# Substitutions in a minibinder against a Moraxella lipocalin-like protein

A loop tyrosine, met by side chains from three binder helices, was the most distinctive residue of the modelled site on the target, a lipocalin-like domain-containing protein from Moraxella. All structures and effects described here came from computational prediction of the complex, and none was measured.

Target sequence: MPKLFIASIISLMATMTYANTDFNKDDLVGVWQCDLLIEQVDGNVTKSQNMHHFFADGRSVGYGETRQIYQGVDIQSVFMSTQDNWDFDGKHLTVNVGNINHVMIYNAISKQREYEKESEMQALFIEMFRENSPIIQAVTVIDRDSFSYELGAINYGEIKQKTAHCKRLGG

Starting binder, 80 residues: MKILEELVIILEGSPGFTNRTAAKYLLKFLIIEGEEEDMEELEEIKKKYEETPDEEMDKILEELRKFFKKMLERKDKDKQ

Modelled complex:
Amino acid sequence: MPKLFIASIISLMATMTYANTDFNKDDLVGVWQCDLLIEQVDGNVTKSQNMHHFFADGRSVGYGETRQIYQGVDIQSVFMSTQDNWDFDGKHLTVNVGNINHVMIYNAISKQREYEKESEMQALFIEMFRENSPIIQAVTVIDRDSFSYELGAINYGEIKQKTAHCKRLGG
Amino acid sequence: MKILEELVIILEGSPGFTNRTAAKYLLKFLIIEGEEEDMEELEEIKKKYEETPDEEMDKILEELRKFFKKMLERKDKDKQ
């Protein structure tokens, strides 16, 4: 393809994306599954699957599992549930974390739950979210039933890829 | 450890979140996850964290990441 032709196609796609201005707060109300992947070059992988219920009155609840995988081997799973307040202005999703209700830590190597660490970890997560609220995330609408959101740039290691994608569940 | 990295990446959307804040939470997390044999090294890193200016905090984050990698590798070998 000629370079000039490619540049013209990219400009048209950007215009079409901007024209999708009808996605508003009411369109986020409902149940969503959000999948997050963070893969580092050394074989450290985080995969999470979270369900989020956005209520019309500005409350939300979340529940999900985050898996830690090292060089292809599951190391740990953490299950967490939250109660939050949310808002959406058409571009940015704002979340104020209100409570973290349950933290379960499963050691995937020993296949045992790590009860003794759970309350300290829950307290740390509560501290983290309450001290750093609101969380503000730029949303990219894909269609009426799916969106992605931007992840932060702070680098704990060399990142091979990171993605965050949400899809509407049920109808 | 990885749920902490996920949370830190998400929290970057908050006003005022910094490398010092990330290092603080990562250090607290590692103290919770560490074994007795890890505590001397973690205390050394904690001292460095307290003495390191904000603009150099990425060095502390790198030390903490390397320490966590060592912990993962030890846990993997201990299952044999």
């Amino acid at each position: 393809m000629p370079k000039l032709f490619i540049a013209s196609i990219i400009s048209l796609m950007a215009t079409m994306t901007y024209a999708n201005t009808d996605f508003n707060k009411d369109d986020l109300v409902g149940v969503w599954q959000c999948d997050l992947l963070i893969e580092q070059v050394d074989g450290n992988v985080t995969k999470s699957q979270n369900m989020h219920h956005f209520f019309a009155d500005g409350r939300s609840v979340g529940y999900g599992e985050t898996r830690q995988i090292y060089q292809g081997v599951d190391i740990q799973s953490v299950f967490m549930s939250t109660q939050d307040n949310w808002d959406f202005d058409g571009k940015h999703l704002t979340v104020n974390v209100g409570n973290i209700n349950h933290v379960m830590i499963y050691n995937a190597i020993s296949k045992q739950r790590e009860y003794e660490k759970e309350s300290e970890m829950q307290a740390l997560f509560i501290e983290m979210f309450r001290e750093n609220s609101p969380i503000i995330q730029a949303v990219t609408v894909i269609d009426r039933d799916s969106f992605s959101y931007e992840l932060g740039a702070i680098n704990y290691g060399e990142i091979k890829q990171k993605t965050a994608h949400c899809k509407r569940l049920g109808g | 450890m990885k749920i902490l990295e996920e949370l830190v990446i998400i929290l970057e959307g908050s006003p005022g979140f910094t490398n010092r804040t990330a290092a603080k939470y990562l250090l607290k997390f590692l103290i919770i996850e560490g074994e007795e044999e890890d505590m001397e090294e973690l205390e050394e890193i904690k001292k460095k964290y307290e003495e390191t200016p904000d603009e150099e905090m990425d060095k502390i984050l790198e030390e903490l990441r390397k320490f966590f990698k060592k912990m993962l590798e030890r846990k993997d070998k201990d299952k044999q």

That tyrosine was Tyr156. Binder helix 1 lay between its loop, several target strands and a target helix bearing Phe125, Met128 and Phe129. Binder helix 2 followed the target from Lys117 to Asn132, while helix 4 reached Tyr70, Ile109 and the Tyr156 loop. Each design below carried one substitution in the working design, meaning the best binder up to that point, and was compared with it.

## Helix 2 and the preceding loop

With binder Thr18 changed to Ile, the design was expected to be a much weaker binder. Thr18 sat in the loop before helix 2 and only grazed target Ile154. The variant could not be placed reliably on the target, and so slight a contact did not explain the loss. The loop may have needed a small polar residue to hold its shape.

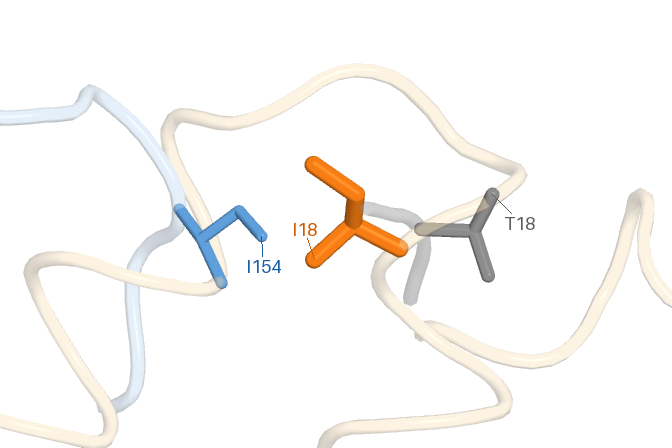
Thr18 to Ile, overlaid on the earlier pose, with the old side chain in gray, the new one in orange and target Ile154 in blue. These views use one predicted model apiece and draw its polar contacts as dashes; the text counts only contacts that most of the models share.

Changing binder Tyr25 to Met also gave a much weaker predicted binder. From helix 2, the tyrosine had rested against target Glu127 and Met128 and formed hydrogen bonds with Glu131 and Asn132. No dependable binding arrangement emerged for the variant. Methionine has neither a rigid ring nor a hydroxyl, so it probably could not supply this combination of packing and polar contact.

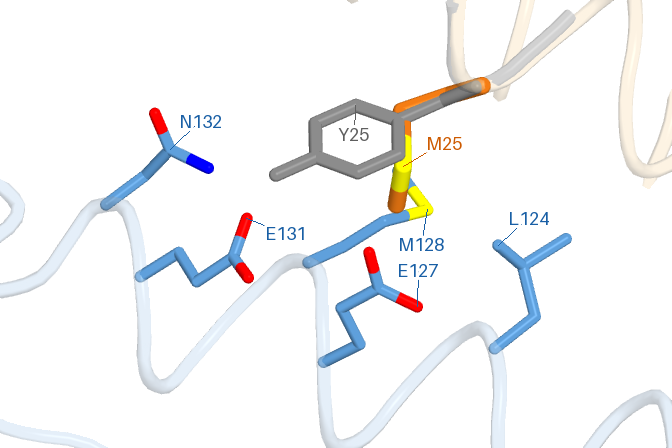
Tyr25 to Met, overlaid on the earlier pose, with target Leu124, Glu127, Met128, Glu131 and Asn132.

The substitution of binder Tyr25 to Leu was likewise expected to weaken binding greatly. The position of this variant on the target was again uncertain. Leucine is hydrophobic but shorter than tyrosine, and its side chain cannot form hydrogen bonds with target Glu131 or Asn132. The starting sequence remained the working design.

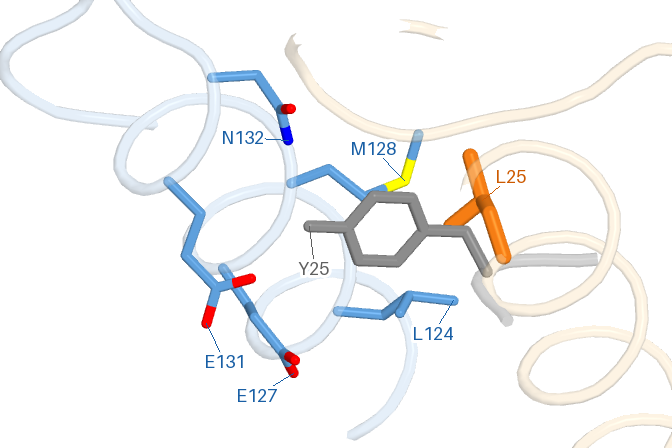
Tyr25 to Leu, overlaid on the earlier pose, beside target Met128, Glu131 and Asn132.

Binder Thr21 to Lys produced a design expected to be a much stronger binder. Threonine, a helical turn before Tyr25, had barely reached target Asn132. The longer lysine formed hydrogen bonds with Asn132 and the backbone of Glu131, which plausibly secured this end of helix 2.

Elsewhere, binder Glu5 gained a hydrogen bond to target Gln40, and binder Lys24 a salt bridge to Glu127. The binder also lost the packing of Tyr25 against target Glu127, the backbone hydrogen bond from Glu33 to target Lys117, and the hydrogen bond from Glu73 to target Tyr70. Lys21 was carried forward.

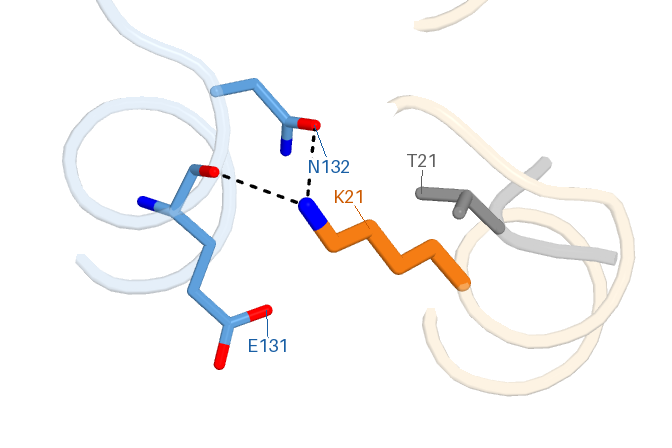
Thr21 to Lys, with target Glu131 and Asn132.

## Helix 4

Predicted binding was about the same after binder Lys79 was changed to Met. Near the end of helix 4, lysine had lain against target Val73 and Ile109, whereas methionine touched only Ile109. Binder Arg65 picked up contact with target Asn155, and binder Glu5 lost its hydrogen bond to Gln40. Removing the charge beside these hydrophobic residues brought no evident benefit, and Lys79 stayed.

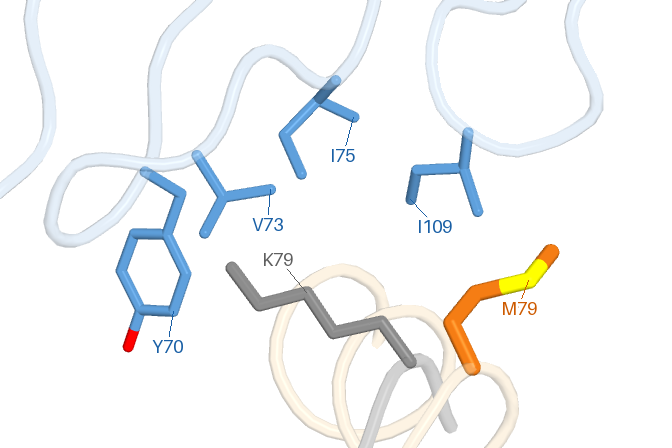
Lys79 to Met, with target Tyr70, Val73, Ile75 and Ile109.

The design changing binder Glu62 to Gln was expected to be neither a stronger nor a weaker binder. Neither side chain made a persistent contact with the target from this helix 4 position, which probably explained why the charge mattered little. The substitution was not kept.

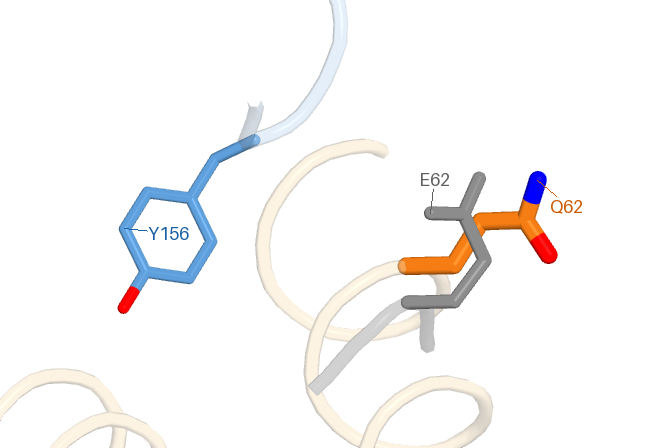
Glu62 to Gln, with target Tyr156.

Binder Lys79 to Phe left the expected strength essentially unchanged. Like methionine, phenylalanine retained contact with target Ile109 but not Val73. An aromatic ring thus appeared to offer no more than a flexible chain at this edge of the interface, and the working design kept its lysine.

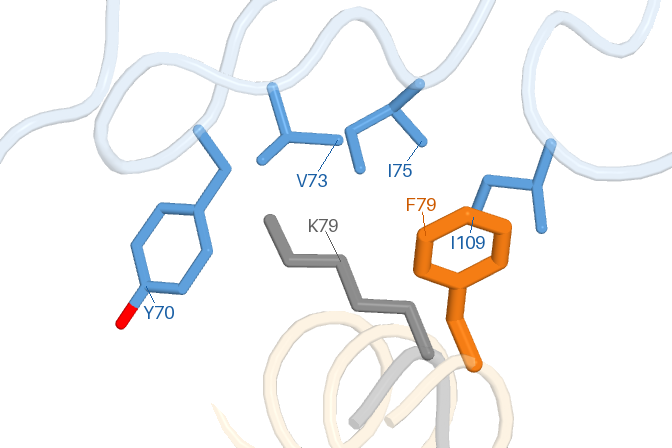
Lys79 to Phe, with target Tyr70, Val73, Ile75 and Ile109.

## Charged residues along the interface

A binder of similar predicted strength resulted from changing Lys24 to Arg in helix 2. Both side chains formed salt bridges with target Glu127 and Glu131, and in the variant binder Tyr25 regained its contact with Glu127. Either positive group seemed to suit this acidic patch, so Lys24 was retained.

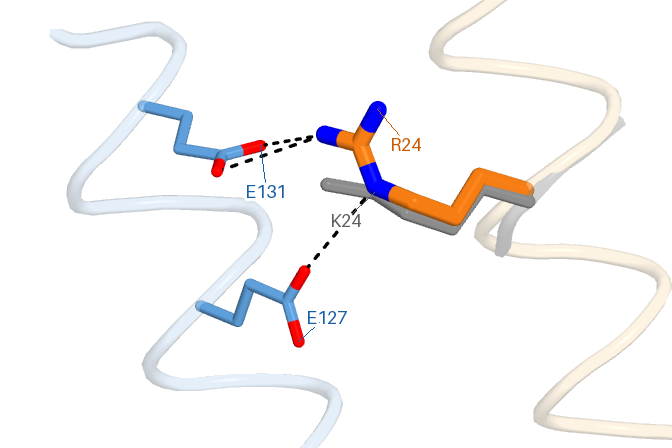
Lys24 to Arg, with target Glu127 and Glu131.

When binder Glu33 was changed to Met, the design was expected to be a stronger binder. This helix 2 glutamate had formed a salt bridge with target Lys117 and touched Met121, but it also lay near the negative charge of target Glu114. Methionine packed against both Lys117 and Met121. Binder Val8 gained contact with target Ile154, while binder Glu5 lost its hydrogen bond to Gln40. Relief of repulsion, together with nonpolar packing, probably outweighed the lost salt bridge. Met33 joined Lys21 in the working design.

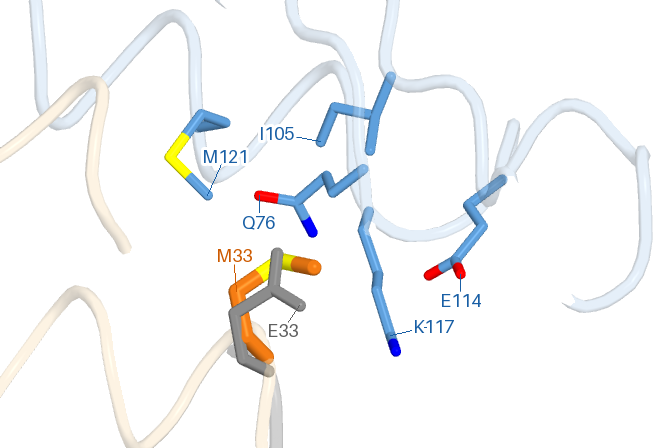
Glu33 to Met, with target Glu114, Lys117 and Met121.

Changing binder Arg65 to Gln made no appreciable difference to predicted binding. The helix 4 arginine had only brushed target Tyr156 and Gly157, and glutamine settled against Tyr156. A positive charge therefore seemed unnecessary here, but the closer contact gave no advantage and Arg65 stayed.

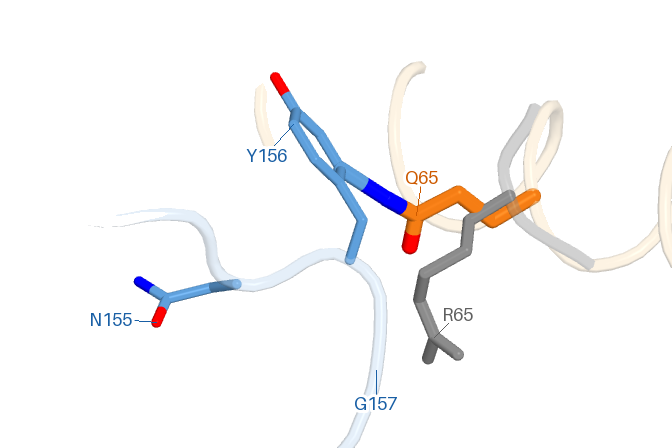
Arg65 to Gln, with target Asn155, Tyr156 and Gly157.

## Packing positions across the helices

Binder Tyr25 to Leu, now made alongside Lys21 and Met33, was expected to yield a much weaker binder. This time the variant could be placed on the target. Leucine preserved the packing against target Leu124 and Met128 but lost the hydrogen bonds to Glu131 and Asn132.

Contacts also shifted elsewhere. Binder Leu4 and Leu7 came away from target Met128, and binder Ile9 stopped packing against Gly152. In exchange, binder Ile10 met target Phe129, and the backbones of binder Gly13 and Met33 formed hydrogen bonds with target Ile136 and Lys117, respectively. These gains evidently did not compensate, and the tyrosine was kept.

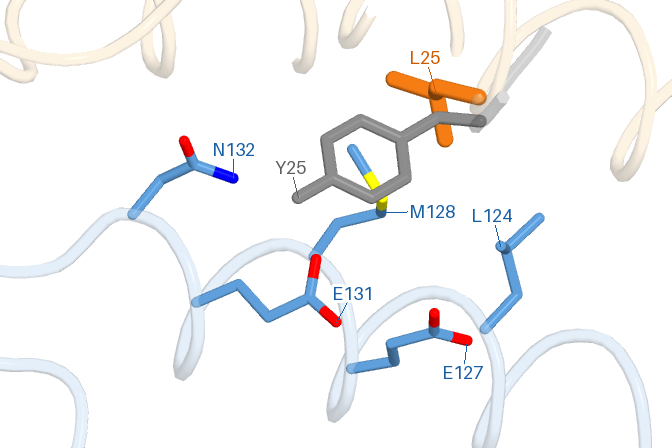
Tyr25 to Leu, with target Leu124, Glu127, Met128, Glu131 and Asn132.

The substitution of binder Leu72 to Met gave a design expected to bind about as well as the working design. Leucine, in helix 4, had made glancing contact with target Asn44, Gln68 and Tyr70, and methionine was similarly loose against Gln68 and Ile75. Binder Ile9 also lost contact with target Ile38. Neither side chain at position 72 appeared to contribute much, and leucine remained.

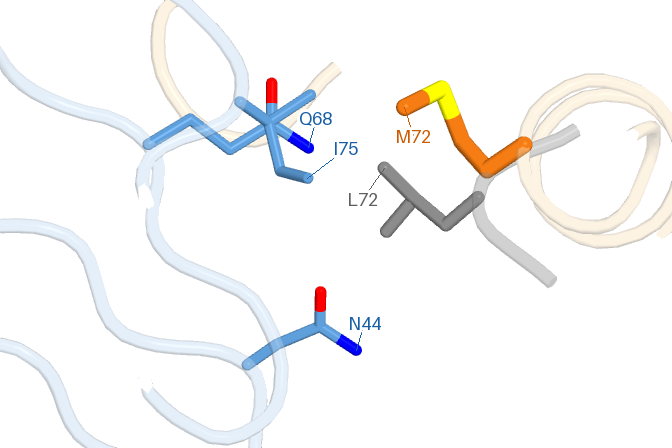
Leu72 to Met, with target Asn44, Gln68 and Ile75.

Expected binding held steady when binder Ile9 was changed to Leu. From helix 1, isoleucine had packed against target Ile38, Leu151 and Gly152. Leucine gave up Leu151, kept the others and formed a backbone-to-backbone hydrogen bond with Gly152. The exchange between these equally sized hydrophobic residues was apparently even, and it was not adopted.

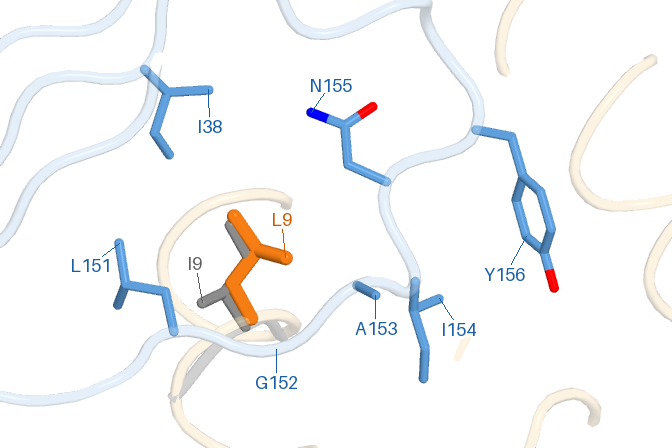
Ile9 to Leu, with target Ile38, Leu151 and Gly152.

With binder Tyr25 changed to Phe, a weaker binder was expected. The ring lay against target Leu124, Glu127, Met128 and Glu131, but without the hydroxyl it made no hydrogen bonds to Glu131 or Asn132. The penalty was smaller than those for leucine or methionine, suggesting that the ring and the hydroxyl each contributed. Tyr25 was again retained.

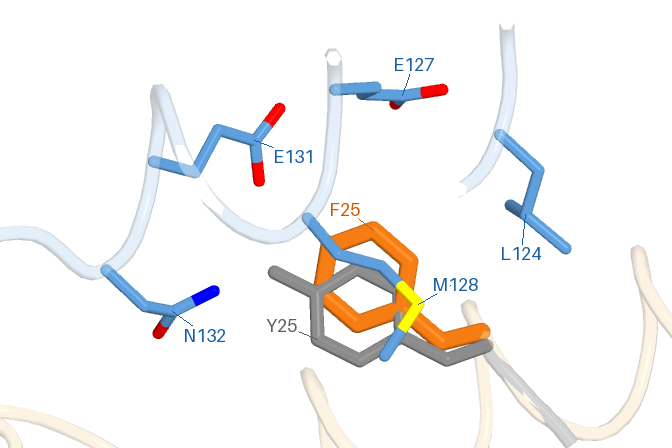
Tyr25 to Phe, with target Leu124, Glu127, Met128, Glu131 and Asn132.

## The binder's amino terminus and the target strands

Binder Glu6 to Gln gave a comparable predicted binder. Both helix 1 side chains touched target Leu36 and formed hydrogen bonds with Ser48 and Thr66, and glutamine also packed against Thr66. These neutral hydroxyl partners seemed to need hydrogen bonding more than a negative charge. Glu6 stayed in place.

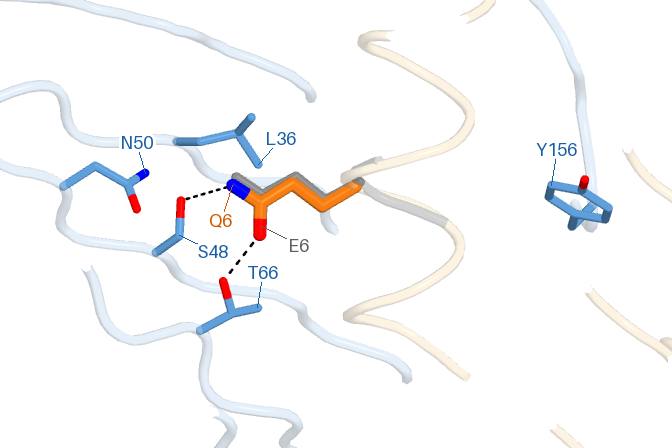
Glu6 to Gln, with target Leu36, Ser48, Asn50 and Thr66.

The design changing binder Lys2 to Gly was expected to be a much stronger binder. In the loop before helix 1, lysine had formed a hydrogen bond with target Gln40 and lain across Asn44, Thr46 and Gln68. Glycine instead made a backbone hydrogen bond to Thr46. Binder Met1 and Leu4 gained contact with target Tyr156, and binder Glu6 added a hydrogen bond to Asn50, although binder Val8 lost contact with Ile154. Less bulk and greater backbone freedom may have let the amino terminus seat better between the strands and the tyrosine. Gly2 was kept.

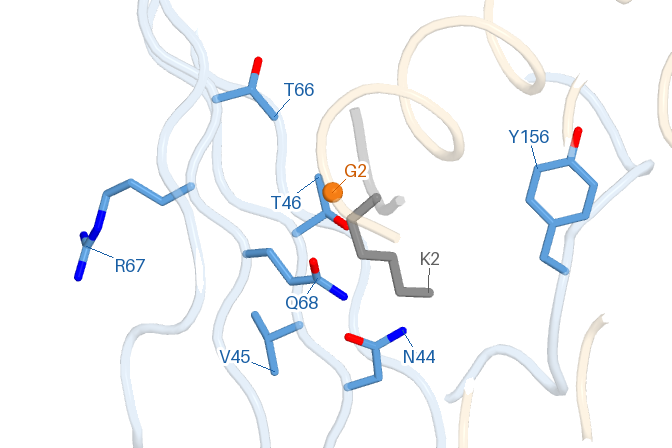
Lys2 to Gly, with target Asn44, Thr46, Gln68 and Tyr156.

## The whole interface

The best design overall combined Lys2 to Gly, Thr21 to Lys and Glu33 to Met, and it was expected to be a much stronger binder than the starting design. Its interface was predicted with confidence.

Final binder: MGILEELVIILEGSPGFTNRKAAKYLLKFLIIMGEEEDMEELEEIKKKYEETPDEEMDKILEELRKFFKKMLERKDKDKQ

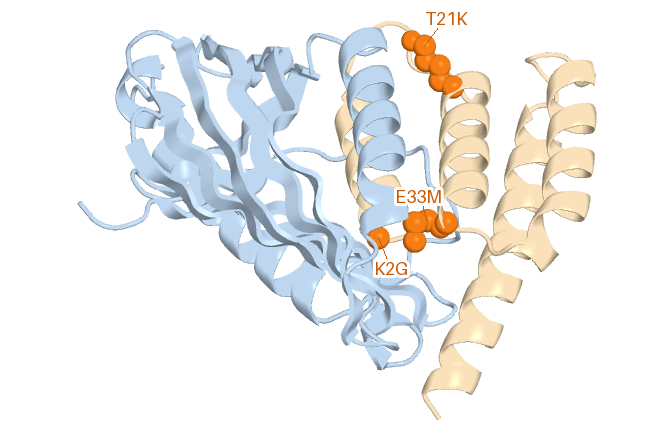
The final complex, with the target in pale blue, the binder in pale orange and the side chains that differ from the start as orange spheres.

The predictions favored a hydrophobic core bordered by well-placed hydrogen bonds. In the final model, binder Ile3, Leu4, Leu7 and Leu11 covered the target patch of Phe125, Met128 and Phe129, while binder residues including Met1, Leu4, Val8 and Leu26 surrounded Tyr156. These positions were not varied, so their importance was inferred from contacts alone.

The clearest preference was for tyrosine at binder position 25, with its ring against target Met128 and its hydroxyl at Glu131 and Asn132. The predictions also favored a long hydrogen-bond donor, lysine, at position 21, an uncharged methionine at 33 and glycine at 2. Position 24 accepted either positive residue, position 6 either glutamate or glutamine, and position 9 either isoleucine or leucine. The substitutions in helix 4 made little difference. Predicted binding was poorer with isoleucine at 18, any tested replacement for Tyr25, a short threonine at 21, a bulky lysine at 2, or a negative charge at 33 beside target Glu114.